The starting design was a 74-residue minibinder that lay against a strand-rich face of its target, an MpsC domain-containing protein of the Na+-translocating membrane potential-generating system from Planctomycetia. Every structure and binding outcome described here came from computational prediction, and none was measured in an assay.

Target sequence: MSEKGKNSEGAFQYLVGVLEEAVQEGADSVGLEREGGDLMVVQYSKRSGLAQGPVPKELEQALVDEIIHRAGLAHTSRGEIQIDLAGRDYRVIVDERDDWGESAFNLLLKKSTKRRK

Starting design: MKIELEVDVDDIQEAFRAVRGALRELDPLRNPPWRIDFSPDPDSEQDVLGYRLTFRPAPDNPDTLIVTIERIPQ

In silico complex, binder last:
């Protein structure tokens, strides 16, 4: 059971890297989109899209499983992941869709609201 | 050769997918990274995969851009 957590950690670190790059580029969201048998990483901002490349095949299923697990998508197509990106807390709103039996995602990047005591 | 499509910039994901789909149909062997910036400025141009993209707002709908895709001559 816990040995699968190490593959899960690798997939999570990949996800963090993708999202941190998107934050550095000023993107509002990241799409993980099915294209040509691949899961393509796409950054979106208000007026632009940047297709960066496919998720490595060996990570694809673990990444999908990790997003579903962390966002609580077992019985819903929309959830959230609270995540630290480059030292800032983000609320990542996750929408899942099913593209011909395969999962695809939209990951909307929201800075966590700062709370005053 | 000249391809035109209309995209709604209020839905940037759908707009990007539409243009990406057209480019992929024209050049299926090319892979990312490629970037598309949607601009209402009629002087704006971008070169993507050997094609030149130009953008202008639709005359009767300010939320719609007309995207023109032309092959760049060698």
């Amino acid at each position: 059971m816990s040995e699968k957590g190490k593959n899960s950690e690798g997939a999570f670190q990949y996800l963090v890297g993708v999202l941190e790059e998107a934050v550095q580029e000023g993107a509002d969201s990241v799409g993980l989109e099915r294209e040509g048998g691949d899961l393509m990483v796409v950054q979106y901002s208000k007026r632009s899209g940047l297709a960066q490349g496919p998720v490595p095949k060996e990570l694809e299923q673990a990444l999908v499983d990790e997003i579903i697990h962390r966002a609580g998508l077992a019985h819903t197509s929309r959830g959230e992941i609270q995540i630290d990106l480059a030292g800032r807390d983000y609320r990542v709103i996750v929408d899942e869709r099913d593209d011909w039996g395969e999962s695809a995602f939209n990951l909307l990047l929201k800075k966590s609201t700062k709370r005053r005591k | 050769m000249k391809i035109e499509l209309e995209v709604d910039v209020d839905d940037i994901q759908e707009a990007f997918r539409a243009v990406r789909g057209a480019l992929r149909e024209l050049d299926p062997l090319r892979n990312p990274p490629w970037r598309i910036d949607f601009s209402p400025d009629p002087d704006s141009e971008q070169d993507v995969l050997g094609y030149r993209l130009t953008f202008r707002p639709a005359p009767d709908n300010p939320d719609t851009l007309i995207v023109t895709i032309e092959r760049i001559p060698q």

The binder's second strand ran alongside a target strand, with W34, I36 and the following loop residue F38 making backbone hydrogen bonds to the target's A51, G49 and R47, respectively. Just before that strand, the binder's P32 rested on the target's M40, A51, Q52 and G53.

The binder's first helix covered the neighbouring surface. Its I12 and F16 packed around the target's Y44, and its Q13 hydrogen-bonded to the target's S29 and N106. Further along, the binder's R17, R20 and R24 formed salt bridges with an acidic patch made of the target's E33 and E35. Each step was compared with the parent sequence, the best design up to that point.

## Step 1: F38N

Introducing F38N brought a steep decline in predicted binding. The binder's F38, just past the second strand, had made backbone hydrogen bonds with the target's R47. With asparagine there, the complex could not be placed reliably, so no new contacts could be read. Asparagine has the same backbone groups, which suggests that the large hydrophobic ring had helped hold this loop in position. The edit was dropped.

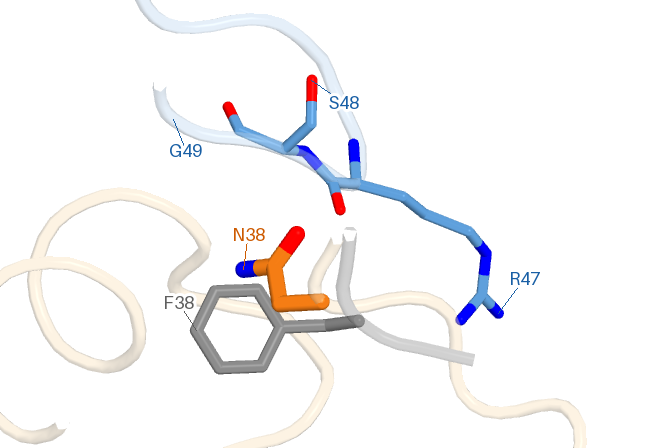
F38N near the target's R47, S48 and G49, with the variant laid onto the earlier pose, the old side chain in gray, the new one in orange and target residues in blue. In every panel, a dashed line is a polar contact in that particular model; some don't hold up in repeat predictions, and the text doesn't count them.

## Step 2: I36V

The I36V variant gained predicted affinity for the target. Valine kept the backbone hydrogen bond that isoleucine had made from the binder's second strand to the target's G49, and the binder's W34 now also packed against the target's A51. Both residues are beta-branched and suit a strand, but valine is one carbon smaller and may have let the paired strands settle together more comfortably. I36V entered the parent sequence.

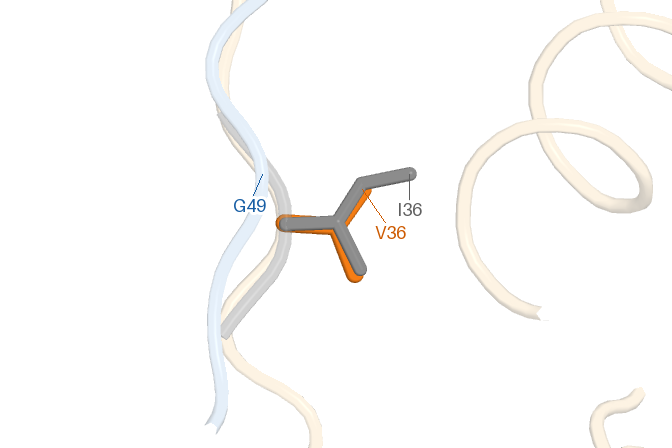
I36V beside the target's G49.

## Step 3: R30L

For R30L, the computed consequence was that binding improved. Neither arginine nor leucine touched the target consistently from this binder loop, so the contacts did not explain the gain. An indirect effect on the loop leading into the second strand was possible. R30L was carried forward.

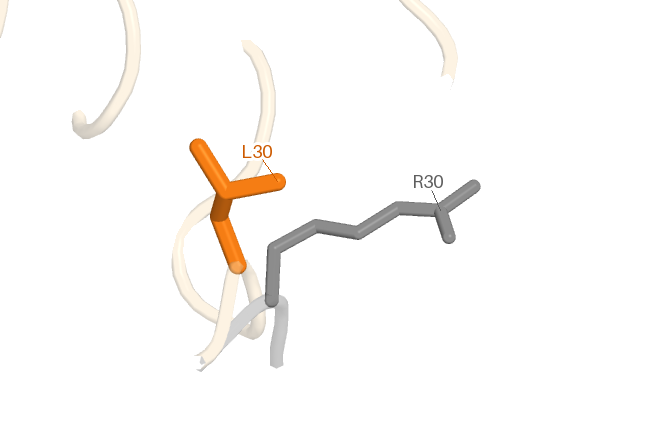
R30L, with no target residue close enough to be drawn.

## Step 4: N61D

Introduced into the binder, N61D left the predicted affinity about where it had been. This loop position made no lasting contact with the target as either asparagine or aspartate. The edit added a negative charge with little change of shape, apparently too far from the interface to matter. The parent sequence kept N61.

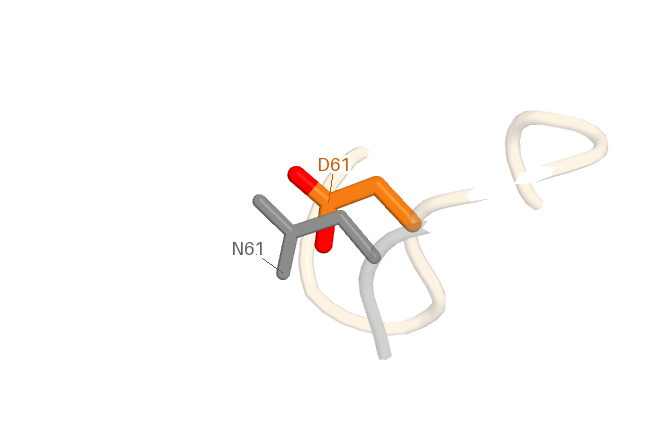
N61D, with no target residue within drawing range.

## Step 5: Q13S and F16Y

With Q13S and F16Y, the design was predicted to bind far more weakly than the parent sequence. Both sat in the binder's first helix. Serine at 13 still packed on the target's Y44 but lost glutamine's hydrogen bonds to S29 and N106, presumably for lack of reach.

The binder's F16 had covered the target's V42, Y44, G49, L50 and A51. Tyrosine kept V42, Y44 and G49, but exchanged the packing on L50 and A51 for a hydrogen bond to the A51 backbone. The binder's R20 also gained packing on the target's E35. Either the lost polar contacts or a hydroxyl in a largely nonpolar site could have caused the fall, and the step did not separate them. Both edits were discarded.

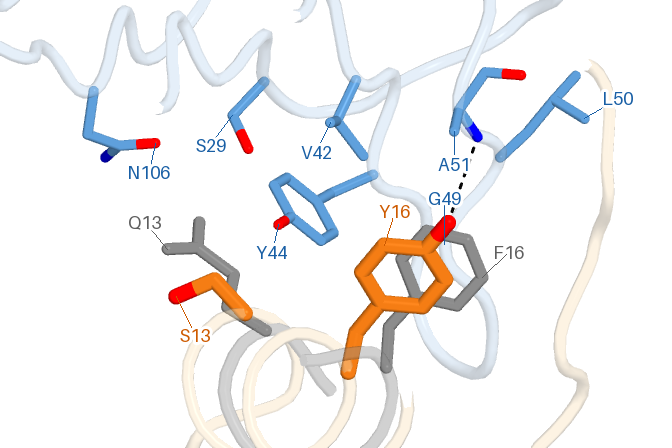
Q13S and F16Y among the target's S29, V42, Y44, G49, L50, A51 and N106.

## Step 6: R24S and F38Y

For the variant carrying R24S and F38Y, the modelled interface bound much worse. The binder's helix residue R24 had packed on the target's E35 and formed a salt bridge with it, whereas the short serine made no stable contact. In the loop, Y38 kept the backbone hydrogen bond and packing that F38 had with the target's R47. The binder's D37 switched from packing on the target's S48 to hydrogen-bonding with it.

Losing touch with E35 was the most visible change, but the added hydroxyl at 38 could also have been costly. Neither edit was kept.

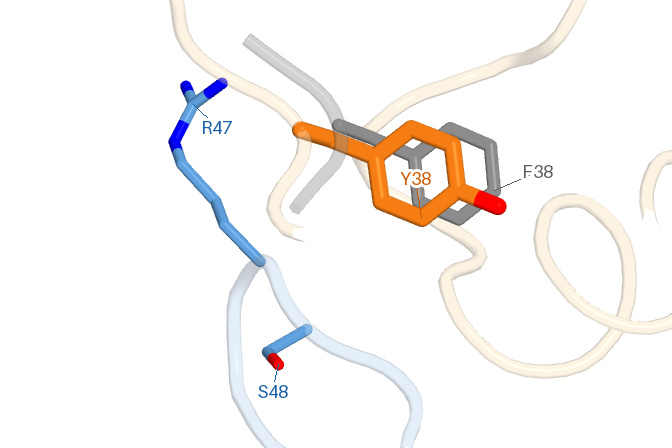
F38Y beside the target's R47 and S48.

## Step 7: I12L and R24Q

Introducing I12L with R24Q produced a decline in predicted binding. The binder's L12 packed on the target's Y44, R47 and S48, as isoleucine had. Its Q24 still lay against the target's E35 but, being neutral, formed no salt bridge.

Elsewhere, the binder's Q13 lost its hydrogen bond to the target's S29, R17 its salt bridge to E33, and D37 its packing on S48, while the binder's R35 gained a hydrogen bond to S48. These scattered changes suggested that the helix sat a little differently, though neither edit could be singled out. The parent sequence was unchanged.

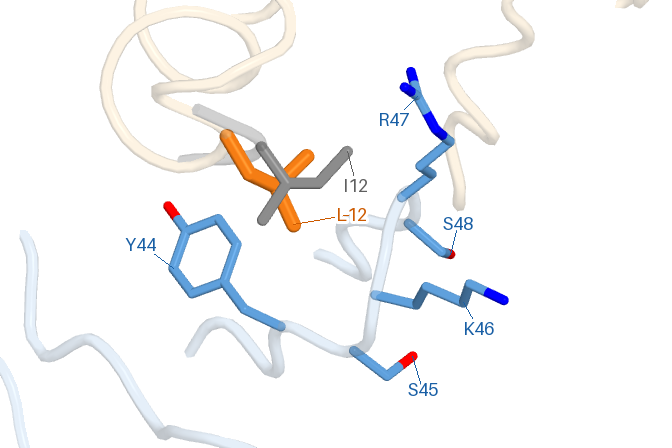
I12L against the target's Y44, S45, K46, R47 and S48.

## Step 8: I12Q

The I12Q variant lost a great deal of predicted affinity. The binder's glutamine hydrogen-bonded to the backbone of the target's S45, K46, R47 and S48. It kept isoleucine's packing on R47 but gave up that on Y44 and S48. The binder's R20 also gained packing on the target's E35, and its R35 a hydrogen bond to S48.

The added hydrogen bonds did not compensate. A buried amide must shed its bound water, so its new bonds may merely replace old ones, and the hydrophobic cover over Y44 was probably worth more. I12 stayed.

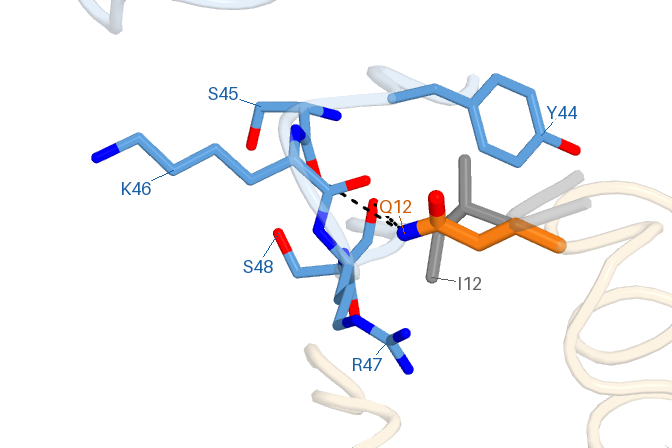
I12Q beside the target's Y44, S45, K46, R47 and S48.

## Step 9: R20A

For R20A, the prediction was that binding held. Arginine had reached from the binder's helix to form salt bridges with the target's E33 and E35, whereas alanine only grazed E35. The binder's F16 also lost its packing on the target's L50. Salt bridges near solvent often give little net benefit, and the binder's R17 and R24 remained to complement the acidic patch, which may explain the tolerance. The edit was not adopted.

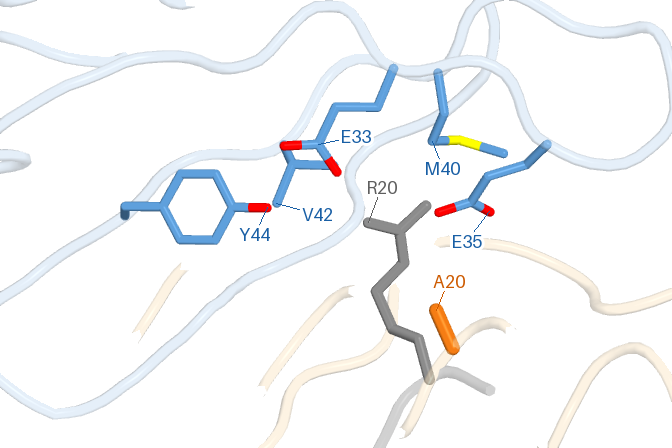
R20A facing the target's E33, E35, M40, V42 and Y44.

## Step 10: G21A and D37F

Introduced together, G21A and D37F improved the computed affinity. Position 21 in the binder's helix had no regular contact with the target before or after, though alanine generally stabilizes a helix relative to glycine. On the second strand, D37 had packed on the target's S48, while F37 packed on R47. The binder's F38 also gained a backbone hydrogen bond to R47.

An aromatic ring can lie well along an arginine side chain, so better packing and a steadier helix were both plausible causes. Neither edit was tested alone, and both joined the parent sequence.

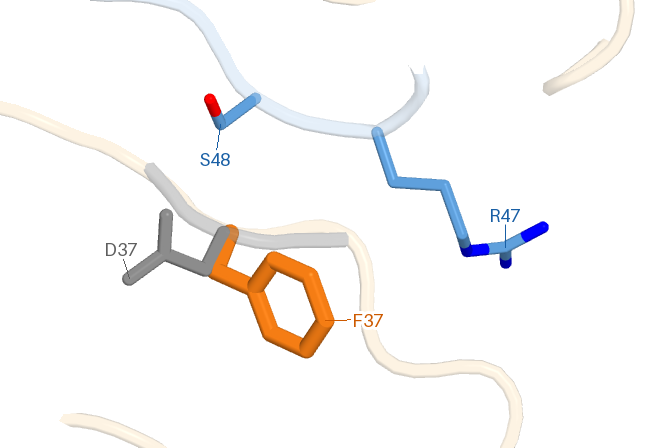
D37F next to the target's R47 and S48.

## Step 11: R20Q and R24K

With R20Q and R24K, the design was expected to bind about as well as the parent sequence. The binder's Q20 replaced the salt bridges to the target's E33 and E35 with a hydrogen bond to E35. Its K24 packed on E35 without arginine's salt bridge.

The binder's I12 gained packing on the target's Y44 and K46, and F37 on S48. Meanwhile, the binder's F16 lost contact with the target's L50, and its R35 lost a salt bridge to the target's E25. As with R20A, the acidic patch seemed not to need every charge pair. Neither edit was retained.

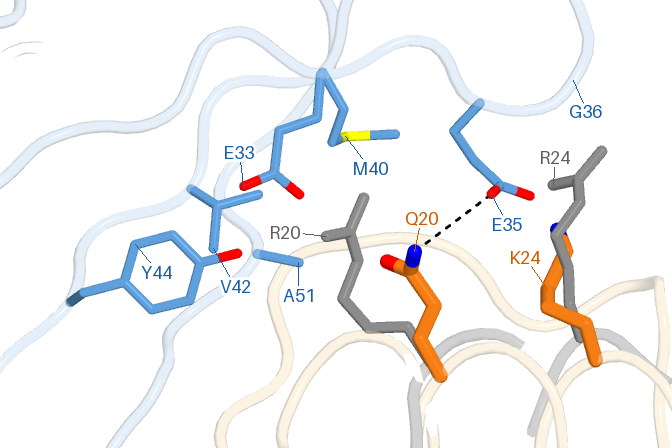
R20Q and R24K near the target's E33, E35, G36, M40, V42, Y44 and A51.

## Step 12: N31R

For the N31R variant, the modelled interface bound much as before. Although it lay next to the binder's P32, which rested on the target, this loop position made no persistent contact as asparagine or arginine. The added charge apparently found no partner, and the parent sequence stayed as it was.

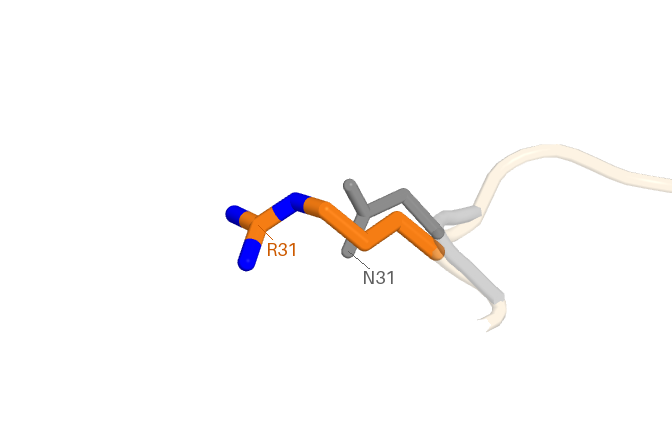
N31R, with no target residue near enough to show.

## Step 13: N31R and W34F

Introducing N31R with W34F brought an improvement in predicted binding. The binder's R31 again made no lasting contact. On the second strand, F34 kept tryptophan's backbone hydrogen bond to the target's A51 and its packing on that residue. The binder's R20 gained a hydrogen bond to the target's Y44.

Since N31R alone had made little difference to the same parent sequence, the gain probably came from W34F, alone or in concert with R31. The smaller ring may have fitted better where the strands met, although its own contacts did not show why. Both edits were carried forward.

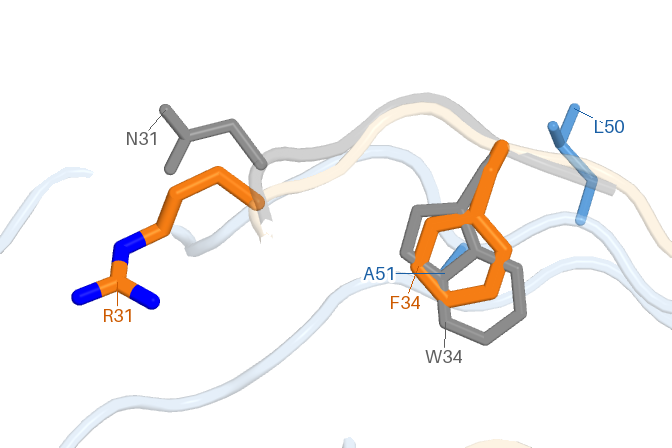
W34F and N31R, with the target's L50 and A51.

## Step 14: P28A

The P28A variant roughly kept the predicted affinity of the parent sequence. Neither residue engaged the target steadily from this binder loop, though the binder's P32 lost its packing on the target's A51. Proline restricts the backbone, but that rigidity did not seem necessary here. The edit was left out.

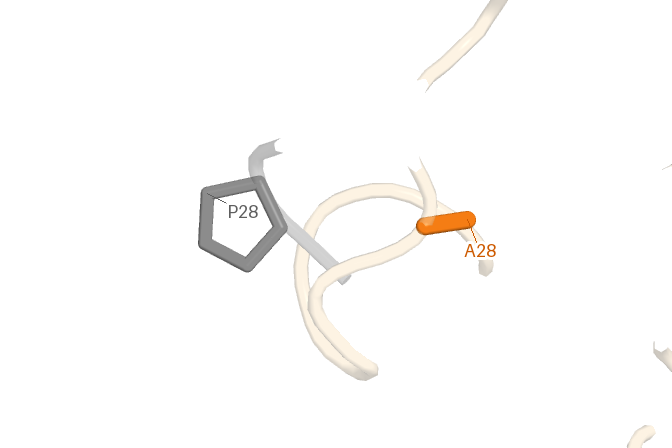
P28A, with the old binder laid onto the new pose and no target residue close enough to be drawn.

## Step 15: R24Y

For R24Y, computed binding held about level. The binder's tyrosine packed on the target's E35, as arginine had, and made a hydrogen bond in place of the salt bridge. The binder's F38 gained packing on the target's R47.

This single edit suggested that position 24 needed no positive charge if its side chain could still engage E35. It also made the lost charge a less convincing explanation for steps 6 and 7, although those had a different parent sequence. R24 was retained.

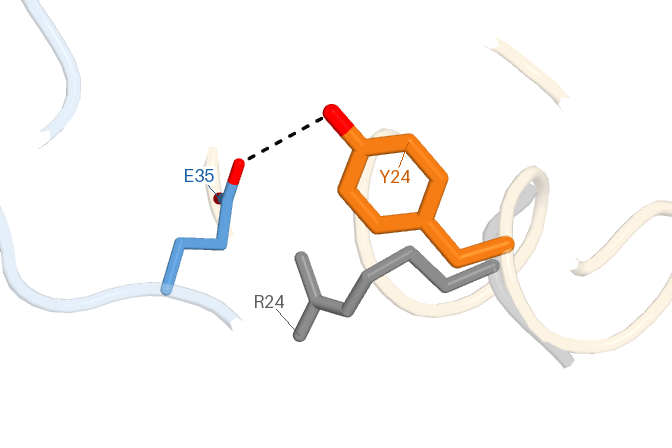
R24Y against the target's E35.

## Step 16: R71P

Introduced into the binder, R71P left the predicted affinity essentially conserved. The position lay in the binder's fifth strand and had no sustained target contact with either residue. Proline removes a backbone hydrogen-bond donor and usually disturbs a strand, but may have been tolerated so near the end of the chain. The edit was not taken up.

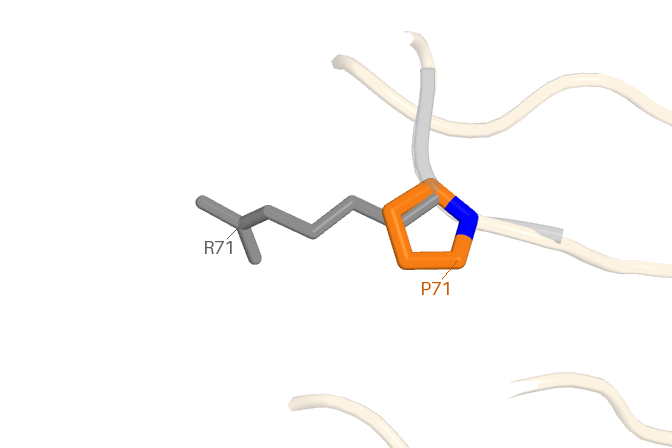
R71P, with no target residue in drawing range.

## The final design and the target's preferences

The best design overall came from step 13 and carried G21A, R30L, N31R, W34F, I36V and D37F. It was predicted to bind far better than the starting design, with a confidently modelled interface.

Final design: MKIELEVDVDDIQEAFRAVRAALRELDPLLRPPFRVFFSPDPDSEQDVLGYRLTFRPAPDNPDTLIVTIERIPQ

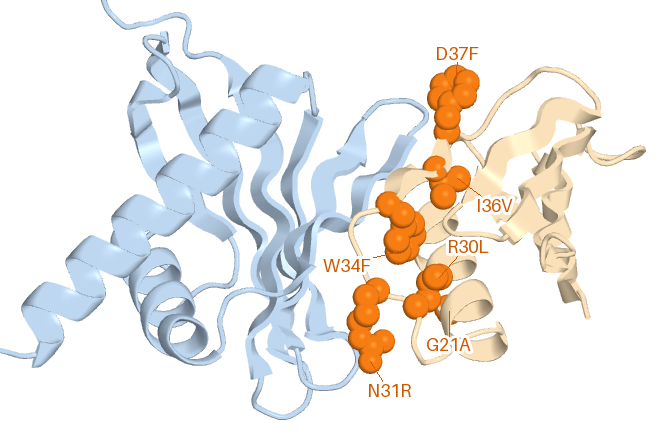
The whole final complex, with the target in pale blue, the binder in pale orange and the side chains that differ from the start as orange spheres.

The predictions favored a binder that paired its backbone with the target's A51, G49 and R47. Moderately sized hydrophobic residues suited that strand, with phenylalanine at binder position 34 and valine at 36. Phenylalanine at 37, lying on the target's R47, was part of an improving pair. Phenylalanine was also the safest choice at 38, where asparagine left no reliable pose and tyrosine belonged to a pair that fared badly. The binder's P32 and R35, never edited, added packing on the target's M40 and A51 to G53, and a salt bridge to its E25, respectively.

On the helix, the predictions favored hydrophobic cover around the target's Y44 from the binder's I12 and F16, with Q13 reaching the target's S29 and N106. The changes to avoid were a polar glutamine at 12, despite its extra hydrogen bonds, and the combination of a shortened side chain at 13 with a hydroxyl at 16.

The target's acidic E33 and E35 were more forgiving. With the binder's R17 in place, position 20 accepted alanine or glutamine, and 24 accepted tyrosine or, alongside Q20, lysine. Away from the interface, the predictions favored L30 for reasons the contacts did not reveal, and were largely indifferent to the single edits at 28, 31, 61 and 71. Overall, they rewarded strand pairing and well-fitted nonpolar packing more consistently than additional salt bridges or side-chain hydrogen bonds.